# Designing a nanobody against a Glutamicibacter thioredoxin family protein

The target is a thioredoxin family protein from Glutamicibacter.

Target sequence: MKLVLQYFAGCPNWQELEELVLAIMAERNDLELRTQAIATAEEAVEHEFRGSPTLLVDGNDPFASHDAEIGFYCRLYATPSGLAGSPSIEQLRQALAQA

Starting nanobody, numbered sequentially along the chain: EVQLVESGGGLVQPGGSLRLSCAASGFTFGDYWMSWVRQAPGKGLEWIGRIDDDDYALYNPSLKSLVTISRDNSKNTLYLQMNSLRAEDTATYYCARSDPRETVIGGDGGEYDYWGQGTTVTVSS

In silico complex, binder last:
Amino acid sequence: MKLVLQYFAGCPNWQELEELVLAIMAERNDLELRTQAIATAEEAVEHEFRGSPTLLVDGNDPFASHDAEIGFYCRLYATPSGLAGSPSIEQLRQALAQA
Amino acid sequence: EVQLVESGGGLVQPGGSLRLSCAASGFTFGDYWMSWVRQAPGKGLEWIGRIDDDDYALYNPSLKSLVTISRDNSKNTLYLQMNSLRAEDTATYYCARSDPRETVIGGDGGEYDYWGQGTTVTVSS
Repeated sequence: MKLVLQYFAGCPNWQELEELVLAIMAERNDLELRTQAIATAEEAVEHEFRGSPTLLVDGNDPFASHDAEIGFYCRLYATPSGLAGSPSIEQLRQALAQA
Repeated sequence: EVQLVESGGGLVQPGGSLRLSCAASGFTFGDYWMSWVRQAPGKGLEWIGRIDDDDYALYNPSLKSLVTISRDNSKNTLYLQMNSLRAEDTATYYCARSDPRETVIGGDGGEYDYWGQGTTVTVSS
């Protein structure tokens, strides 16, 4: 399973998301994580970037909702504890639990 | 020519501490993300951690309490501080260079374009 973490440096929440993904990777041996820096609005359109951070799972955004627009912005996720800059670890576990 | 040279390995007793150095030359050191990787005898590569060009360090969760990565761009040198060493930390320790625009964790090591020769750490009583 190939993971791509897309981010831009102005939104530091990607660092927390990367750490959560690493914690899951320590439990499994089938994951590869690639980071992809998005530096400009033009790159955001080119890569269909839905804000920082975005996690793609085999090329698909499991957290895409009707409000996840392509753009160069800081992304928020709805979690059980409220709005946050990344999904919770349980939300990530569910997104990566593919049978 | 890009060169990475590790040093500071040796014999240390369990519970001891050791600081490894990686001297870099032949490239603009401050523009690159750097990683430490180790290989225990008869084992595969184990990623220790990465430090970016802004000195932000990311660690393997299983090693996070034992290691600290730092860099000194004025000396073109990468460091690995190891504390509370155990027999299982016996390995050859390598520094490796990666592209800051795209990195890979959980790959086969092909994501690093240059490697040092390694420095051996032995933890034994």

Every structure and outcome here is a prediction from computer models of the two proteins together, not a measurement.

## Step 1: R101E/E102R

The starting nanobody has no reliable placement on the target, so its contacts are unknown. What happens if R101E/E102R swaps two neighbouring charges in its CDR3 loop?

The variant is inferior by the score, and the starting sequence stays. It has no settled position either, so there are no contacts to explain the difference.

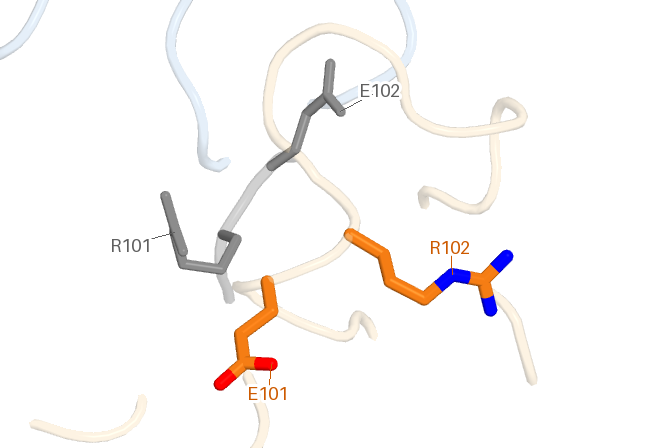
R101E/E102R, with the old binder laid onto the new pose: old side chains are gray, new ones orange, and target residues blue when near enough to draw, which none is here. Only one of the repeated predictions is pictured each time, with dashes for its possible hydrogen bonds; the text counts only contacts that most of the models share.

## Step 2: E102A

Does it help to remove one of those charges with E102A, trimming the binder's Glu102, which has no known partner?

This too is inferior by the score and is dropped. The nanobody's placement remains uncertain, leaving the cause unclear.

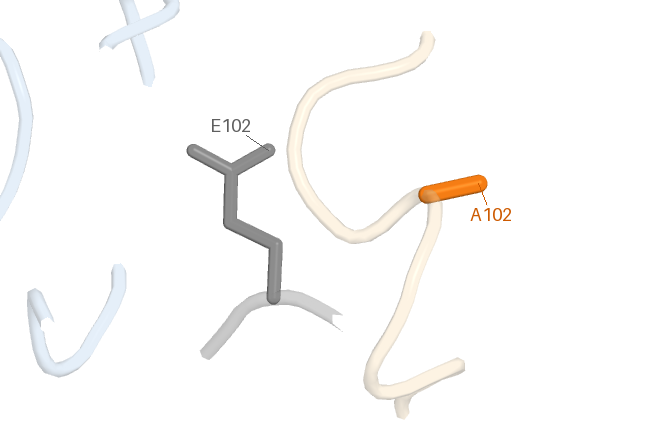
E102A, with the old binder overlaid on the new pose and no target residue within range.

## Step 3: G107L

Gly107, further along CDR3, also has no assignable contacts. What does G107L do by giving it a hydrophobic side chain?

The modelled interface improves, making this the best design so far. The nanobody now takes a defined position, with Leu107 against Leu22 and Ala26 on a target helix. Covering that nonpolar patch probably helps anchor the loop.

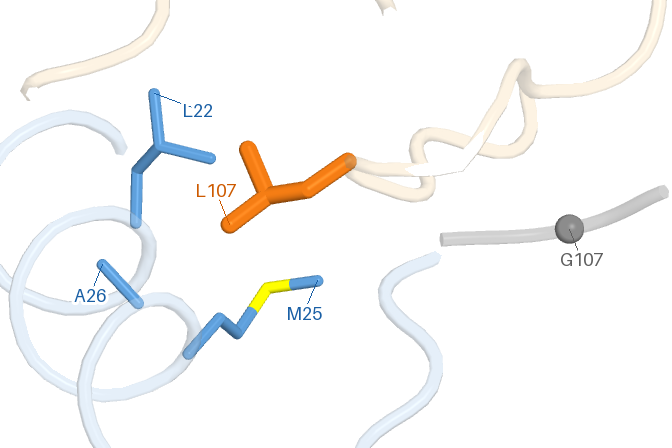
G107L beside target Leu22, Met25 and Ala26, with the old binder overlaid on the new pose.

## Step 4: D52N/G106R

In CDR2, Asp52 hydrogen-bonds to target Gln15, while Gly106 in CDR3 only grazes target Met25. How does D52N/G106R fare?

It is superior by the score, and both changes carry forward. Arg106 lies against target Glu32 and forms a salt bridge with it, whereas Asn52 loses the hydrogen bond and merely brushes target Trp14 and Gln15. The new charge pair is a plausible cause, though the two changes cannot be separated.

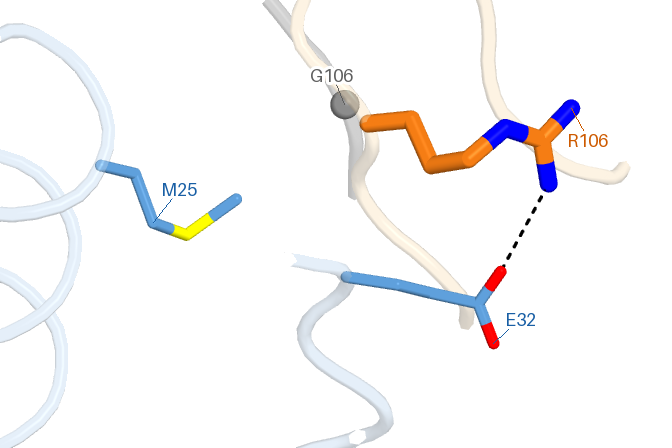
G106R with target Met25 and Glu32.

## Step 5: W33Y/E102W

Trp33 in CDR1 rests on target Trp14, and the binder's Glu102 lies along target Arg34 in a salt bridge. What comes of W33Y/E102W?

The modelled interface deteriorates, so neither change is kept. Tyr33 hydrogen-bonds to target Tyr7, and Trp102 hardly reaches target Thr35. One new hydrogen bond seems a poor trade for aromatic packing and a salt bridge.

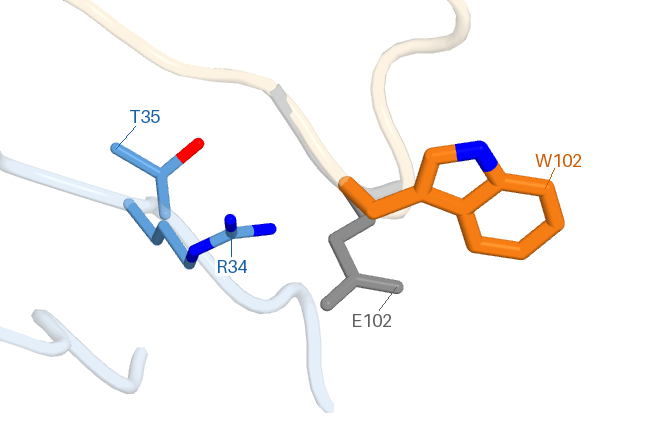
E102W with target Arg34 and Thr35.

## Step 6: E102R/T103N

Beside Glu102 and its salt bridge, the binder's Thr103 holds target Thr35 through a backbone-to-backbone hydrogen bond and another involving a side chain. How does the loop respond to E102R/T103N?

The design is far inferior by the score and is discarded. It no longer docks in a dependable position. An arginine facing target Arg34 would replace attraction with repulsion, though Asn103 may also contribute.

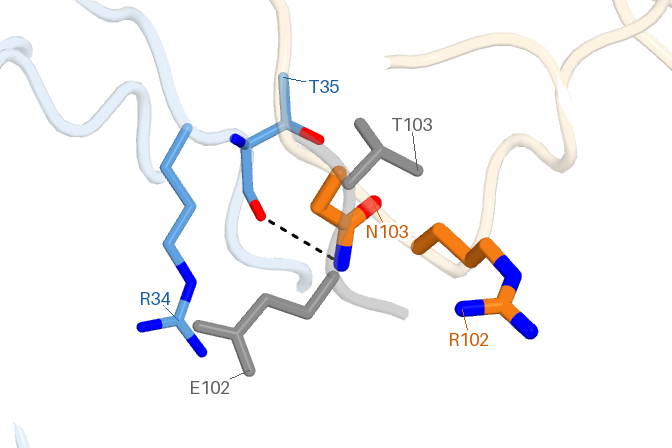
E102R/T103N with target Arg34 and Thr35.

## Step 7: L107V

The binder's Leu107 currently sits against target Ala26. What if L107V shortens it while keeping it hydrophobic?

Valine is inferior by the score, and leucine stays. Val107 contacts target Met25 instead, suggesting that leucine's longer reach suits this patch.

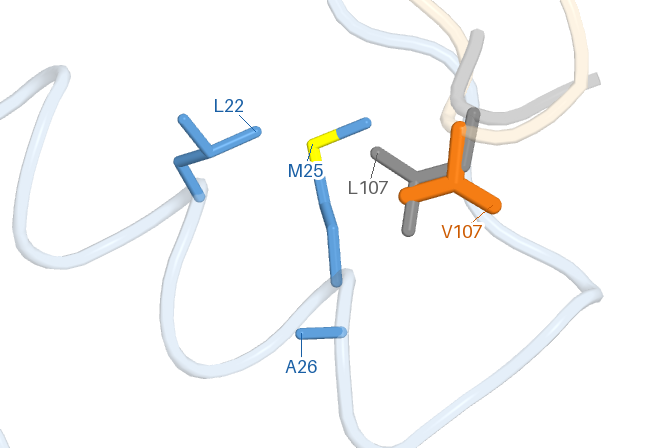
L107V near target Leu22, Met25 and Ala26.

## Step 8: T103Q

What does T103Q do, putting a longer polar side chain where the binder's Thr103 hydrogen-bonds to target Thr35?

The two designs are about level by the score, so threonine remains. Gln103 keeps the backbone bond and gives up the other, which suggests that the side-chain bond adds little.

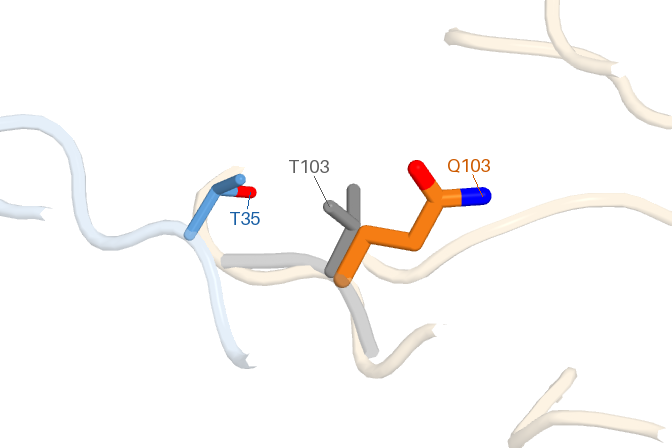
T103Q beside target Thr35.

## Step 9: T103E

Glutamate resembles glutamine in shape but carries a negative charge. How does T103E fare at the same contact with target Thr35?

The modelled interface improves, and Glu103 joins the best design so far. The backbone bond persists, but the new acid sits near target Glu18, which should be unfavorable. Elsewhere, the binder's Glu111 is no longer close to the like charge of target Glu32. That relief may help, but the contacts do not clearly explain the gain.

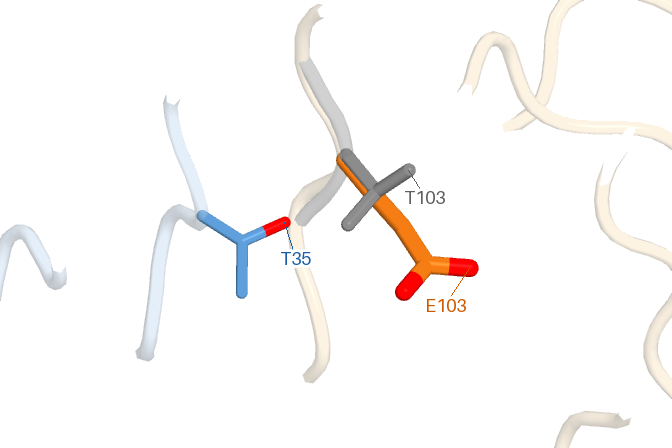
T103E beside target Thr35.

## Step 10: R50K/L58D/V104L

In CDR2, Arg50 forms a salt bridge with target Glu18, and Leu58 covers target Glu18, Glu19 and Leu22. Val104 in CDR3 touches target Glu32 and Arg34. What follows from R50K/L58D/V104L?

The result is far inferior by the score and is set aside. No reliable binding position survives. Asp58 is a natural suspect, since it brings negative charge to an acidic helix face, but any of the three changes could be responsible.

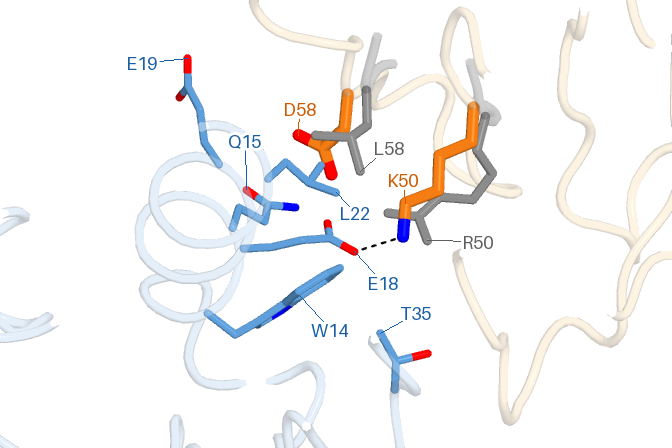
R50K/L58D with target Trp14, Gln15, Glu18, Glu19, Leu22 and Thr35.

## Step 11: D31S/D55G/Y112F

The binder's Asp31, Asp55 and Tyr112, one in each CDR, make no lasting contact with the target. Does D31S/D55G/Y112F matter?

It does: the design is superior by the score, and all three changes are kept. The new residues also lack steady contacts, but binder Trp33 now meets target Thr35 and binder Ile105 meets target Leu33, while binder Glu111 is again near target Glu32. The effect is presumably indirect, perhaps through loop shape or less negative charge facing an acidic target.

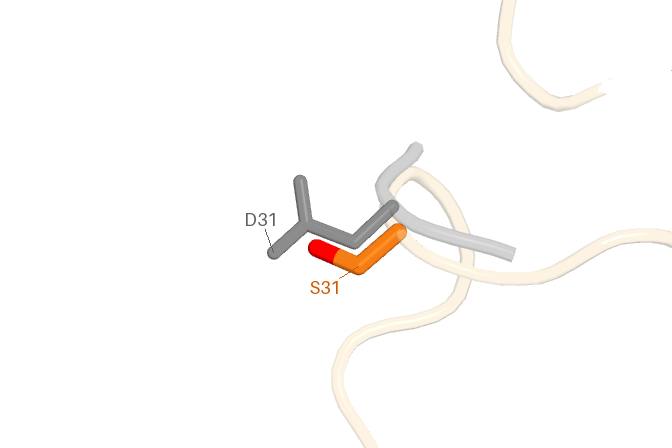
D31S, with no target residue near enough to draw.

## Step 12: W33Y/Y56W/R106G

The binder's Trp33 nestles among target Tyr7, Trp14 and Thr35, and its Arg106 pairs with target Glu32. Tyr56 in CDR2 leans on target Gln15 and hydrogen-bonds to target Glu19. Where does W33Y/Y56W/R106G lead?

The modelled interface deteriorates sharply, and the changes are rejected. Tyr33 bonds to target Tyr7, while Trp56 spreads over target Trp14, Gln15 and Glu19 and bonds to Gln15. Gly106 only skims target Met25. Binder Val104 also leaves target Glu32, and binder Arg101 loses its backbone bond to target Ala37. A looser CDR3 may outweigh the new contacts, although no single change is isolated.

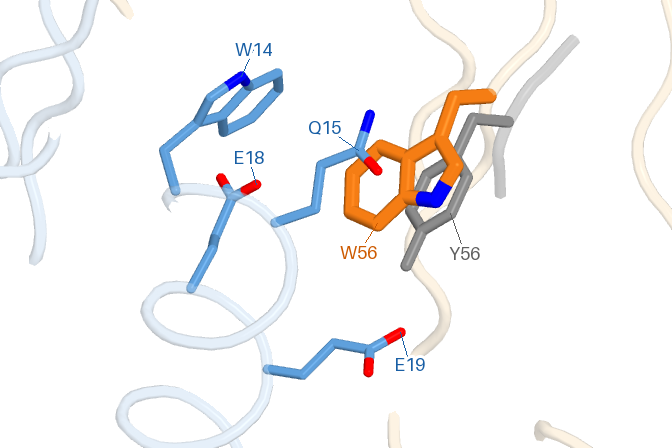
Y56W with target Trp14, Gln15, Glu18 and Glu19.

## Step 13: R101T

Besides its backbone bond to target Ala37, the binder's Arg101 forms a salt bridge with target Glu43. What is the effect of R101T?

Threonine is far inferior by the score, so arginine stays. Both interactions vanish, and Thr101 makes only glancing contact with target Thr35. Binder Glu103 is no longer near target Glu18, but that does not compensate. Arginine's length and charge probably secure this end of the loop.

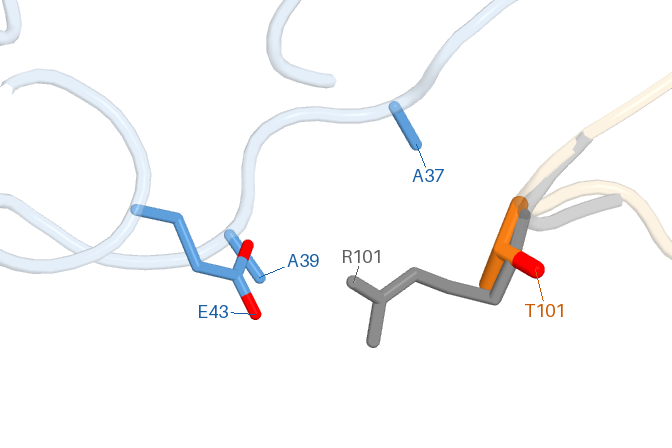
R101T with target Ala37, Ala39 and Glu43.

## Step 14: E103I

The binder's Glu103 bonds to the backbone of target Thr35 while sitting near the like charge of target Glu18. What if E103I makes it nonpolar?

The modelled interface deteriorates, and glutamate is retained. Ile103 keeps the backbone bond and presses against Thr35, but binder Arg101 loses its links to target Ala37 and Glu43, and binder Trp33 leaves target Tyr7. A tidier local fit appears to cost contacts elsewhere.

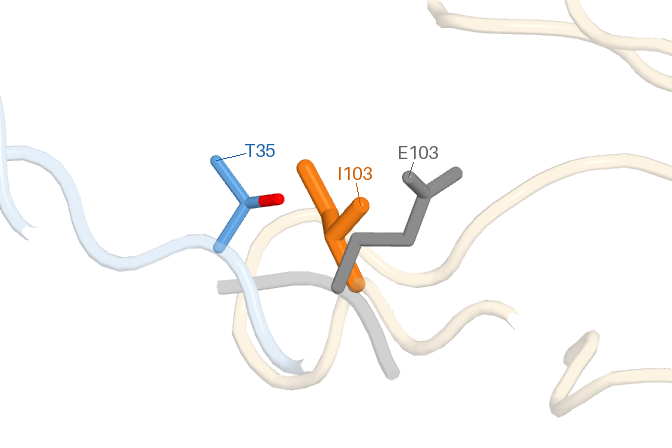
E103I beside target Thr35.

## Step 15: E103T/D108N

How does E103T/D108N fare, restoring threonine opposite target Thr35 and neutralizing the binder's Asp108, which has no steady partner?

The pair is inferior by the score and is not kept. Thr103 regains its extra hydrogen bond and Asn108 finds no partner, while binder Ile105 loses its packing against target Leu33. This agrees with the preference for glutamate in step 9, though Asn108 may play a part.

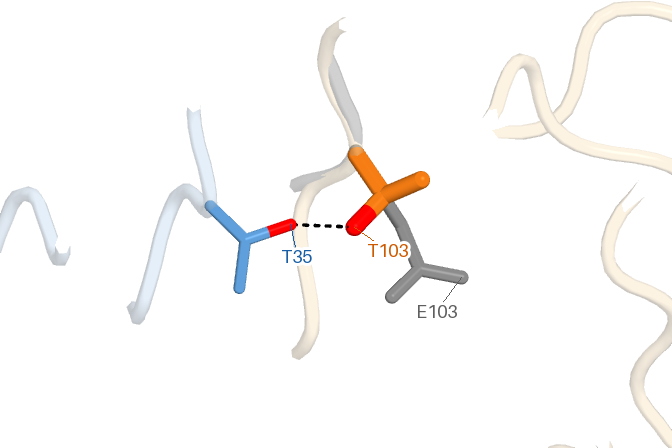
E103T beside target Thr35.

## Step 16: Y56L

The binder's Tyr56 combines packing on target Gln15 with a hydrogen bond to target Glu19. What happens with the purely hydrophobic side chain of Y56L?

The modelled interface deteriorates greatly, and tyrosine stays. Leu56 still touches Gln15 but cannot bond to Glu19, and binder Ile105 again loses its packing on target Leu33. This site seems to reward a ring that also carries a hydrogen-bond donor.

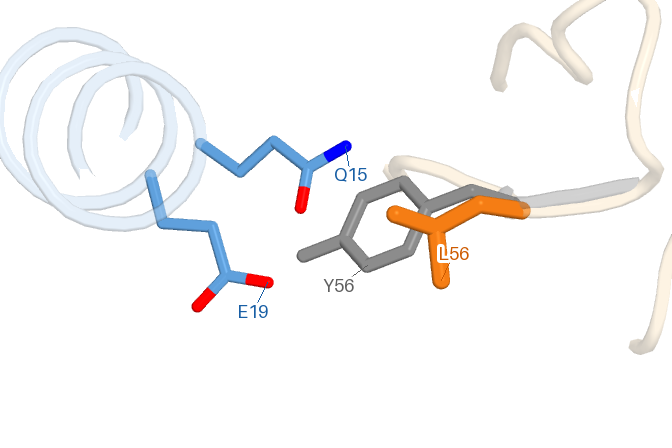
Y56L with target Gln15 and Glu19.

## Step 17: V104I

The binder's Val104 rests against Glu32 and Arg34 on a target strand. Does the extra carbon of V104I make a difference?

By the score it is essentially a tie, so valine remains. Ile104 touches the same residues, suggesting there is room for more bulk but little to gain from it.

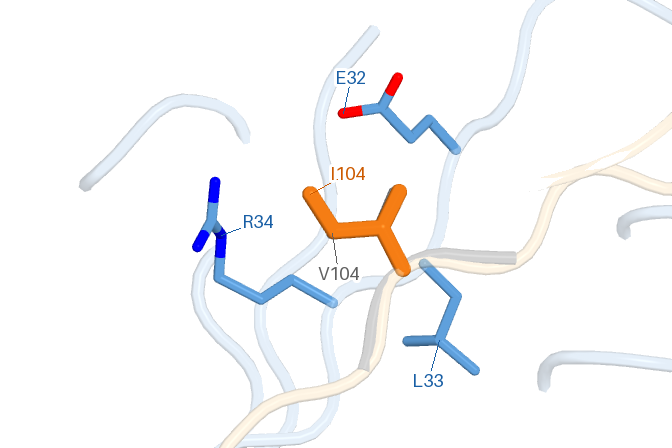
V104I with target Glu32, Leu33 and Arg34.

## Step 18: R50Y

What if R50Y puts an aromatic ring in place of the binder's Arg50, the salt-bridge partner of target Glu18?

The variant is far inferior by the score, and arginine is kept. Tyr50 lies against Glu18 and hydrogen-bonds to it. Elsewhere, binder Tyr56 and Arg101 gain packing on target Trp14 and Ala37 respectively, while binder Trp33 and Glu102 lose theirs on target Trp14 and Arg34. Binder Glu103 is no longer close to Glu18. A neutral hydrogen bond apparently cannot replace the charge pair, and the rearrangement may add to the cost.

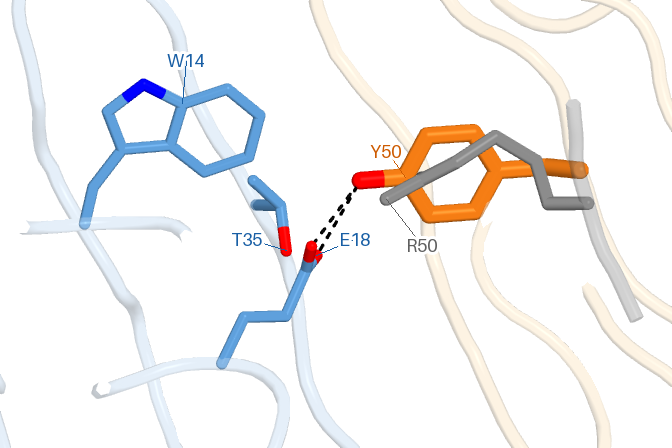
R50Y with target Trp14, Glu18 and Thr35.

## The resulting design

The best design overall carries D31S/D52N/D55G/T103E/G106R/L107-forming G107L/Y112F. It is far superior to the start by the score, and its interface is predicted with moderate confidence.

Final sequence: EVQLVESGGGLVQPGGSLRLSCAASGFTFGSYWMSWVRQAPGKGLEWIGRINDDGYALYNPSLKSLVTISRDNSKNTLYLQMNSLRAEDTATYYCARSDPREEVIRLDGGEFDYWGQGTTVTVSS

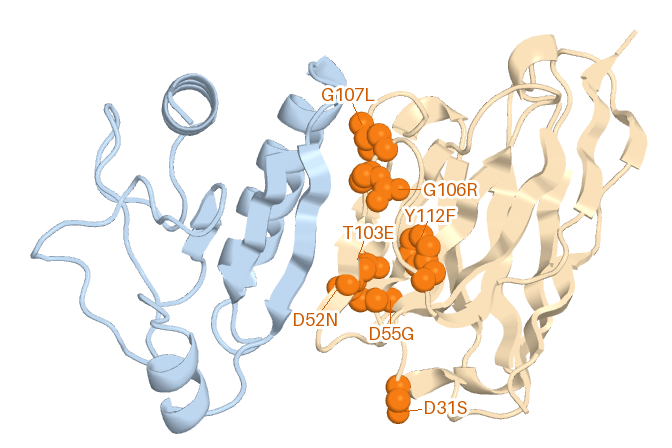
The whole final complex, with the target pale blue, the binder pale orange and side chains that differ from the start as orange spheres.

## What this target wants from a binder

The predictions favor a CDR3 that runs along the target's strand, with binder positions 101, 103 and 105 bonding backbone to backbone with target Ala37, Thr35 and Leu33. Complementary charges flank this pairing: binder Arg101 for target Glu43, Glu102 for target Arg34, and Arg106 for target Glu32, though the last two pairs are probed only in combined changes. Binder position 104 takes valine or isoleucine, and 103 does best with glutamate, for unclear reasons.

On the target's helix, the models favor nonpolar cover for Leu22, Met25 and Ala26, supplied by the binder's Leu107, Leu58 and framework residues Trp47 and Pro61. They also favor binder Arg50 opposite target Glu18, Tyr56 bonding to target Glu19, and probably Trp33 against target Trp14.

For predicted binding, avoid removing the binder's Arg50 or Arg101, shortening Leu107, or taking away the hydrogen bond of Tyr56. Less certainly, avoid an acid at binder position 58 or a positive charge at 102.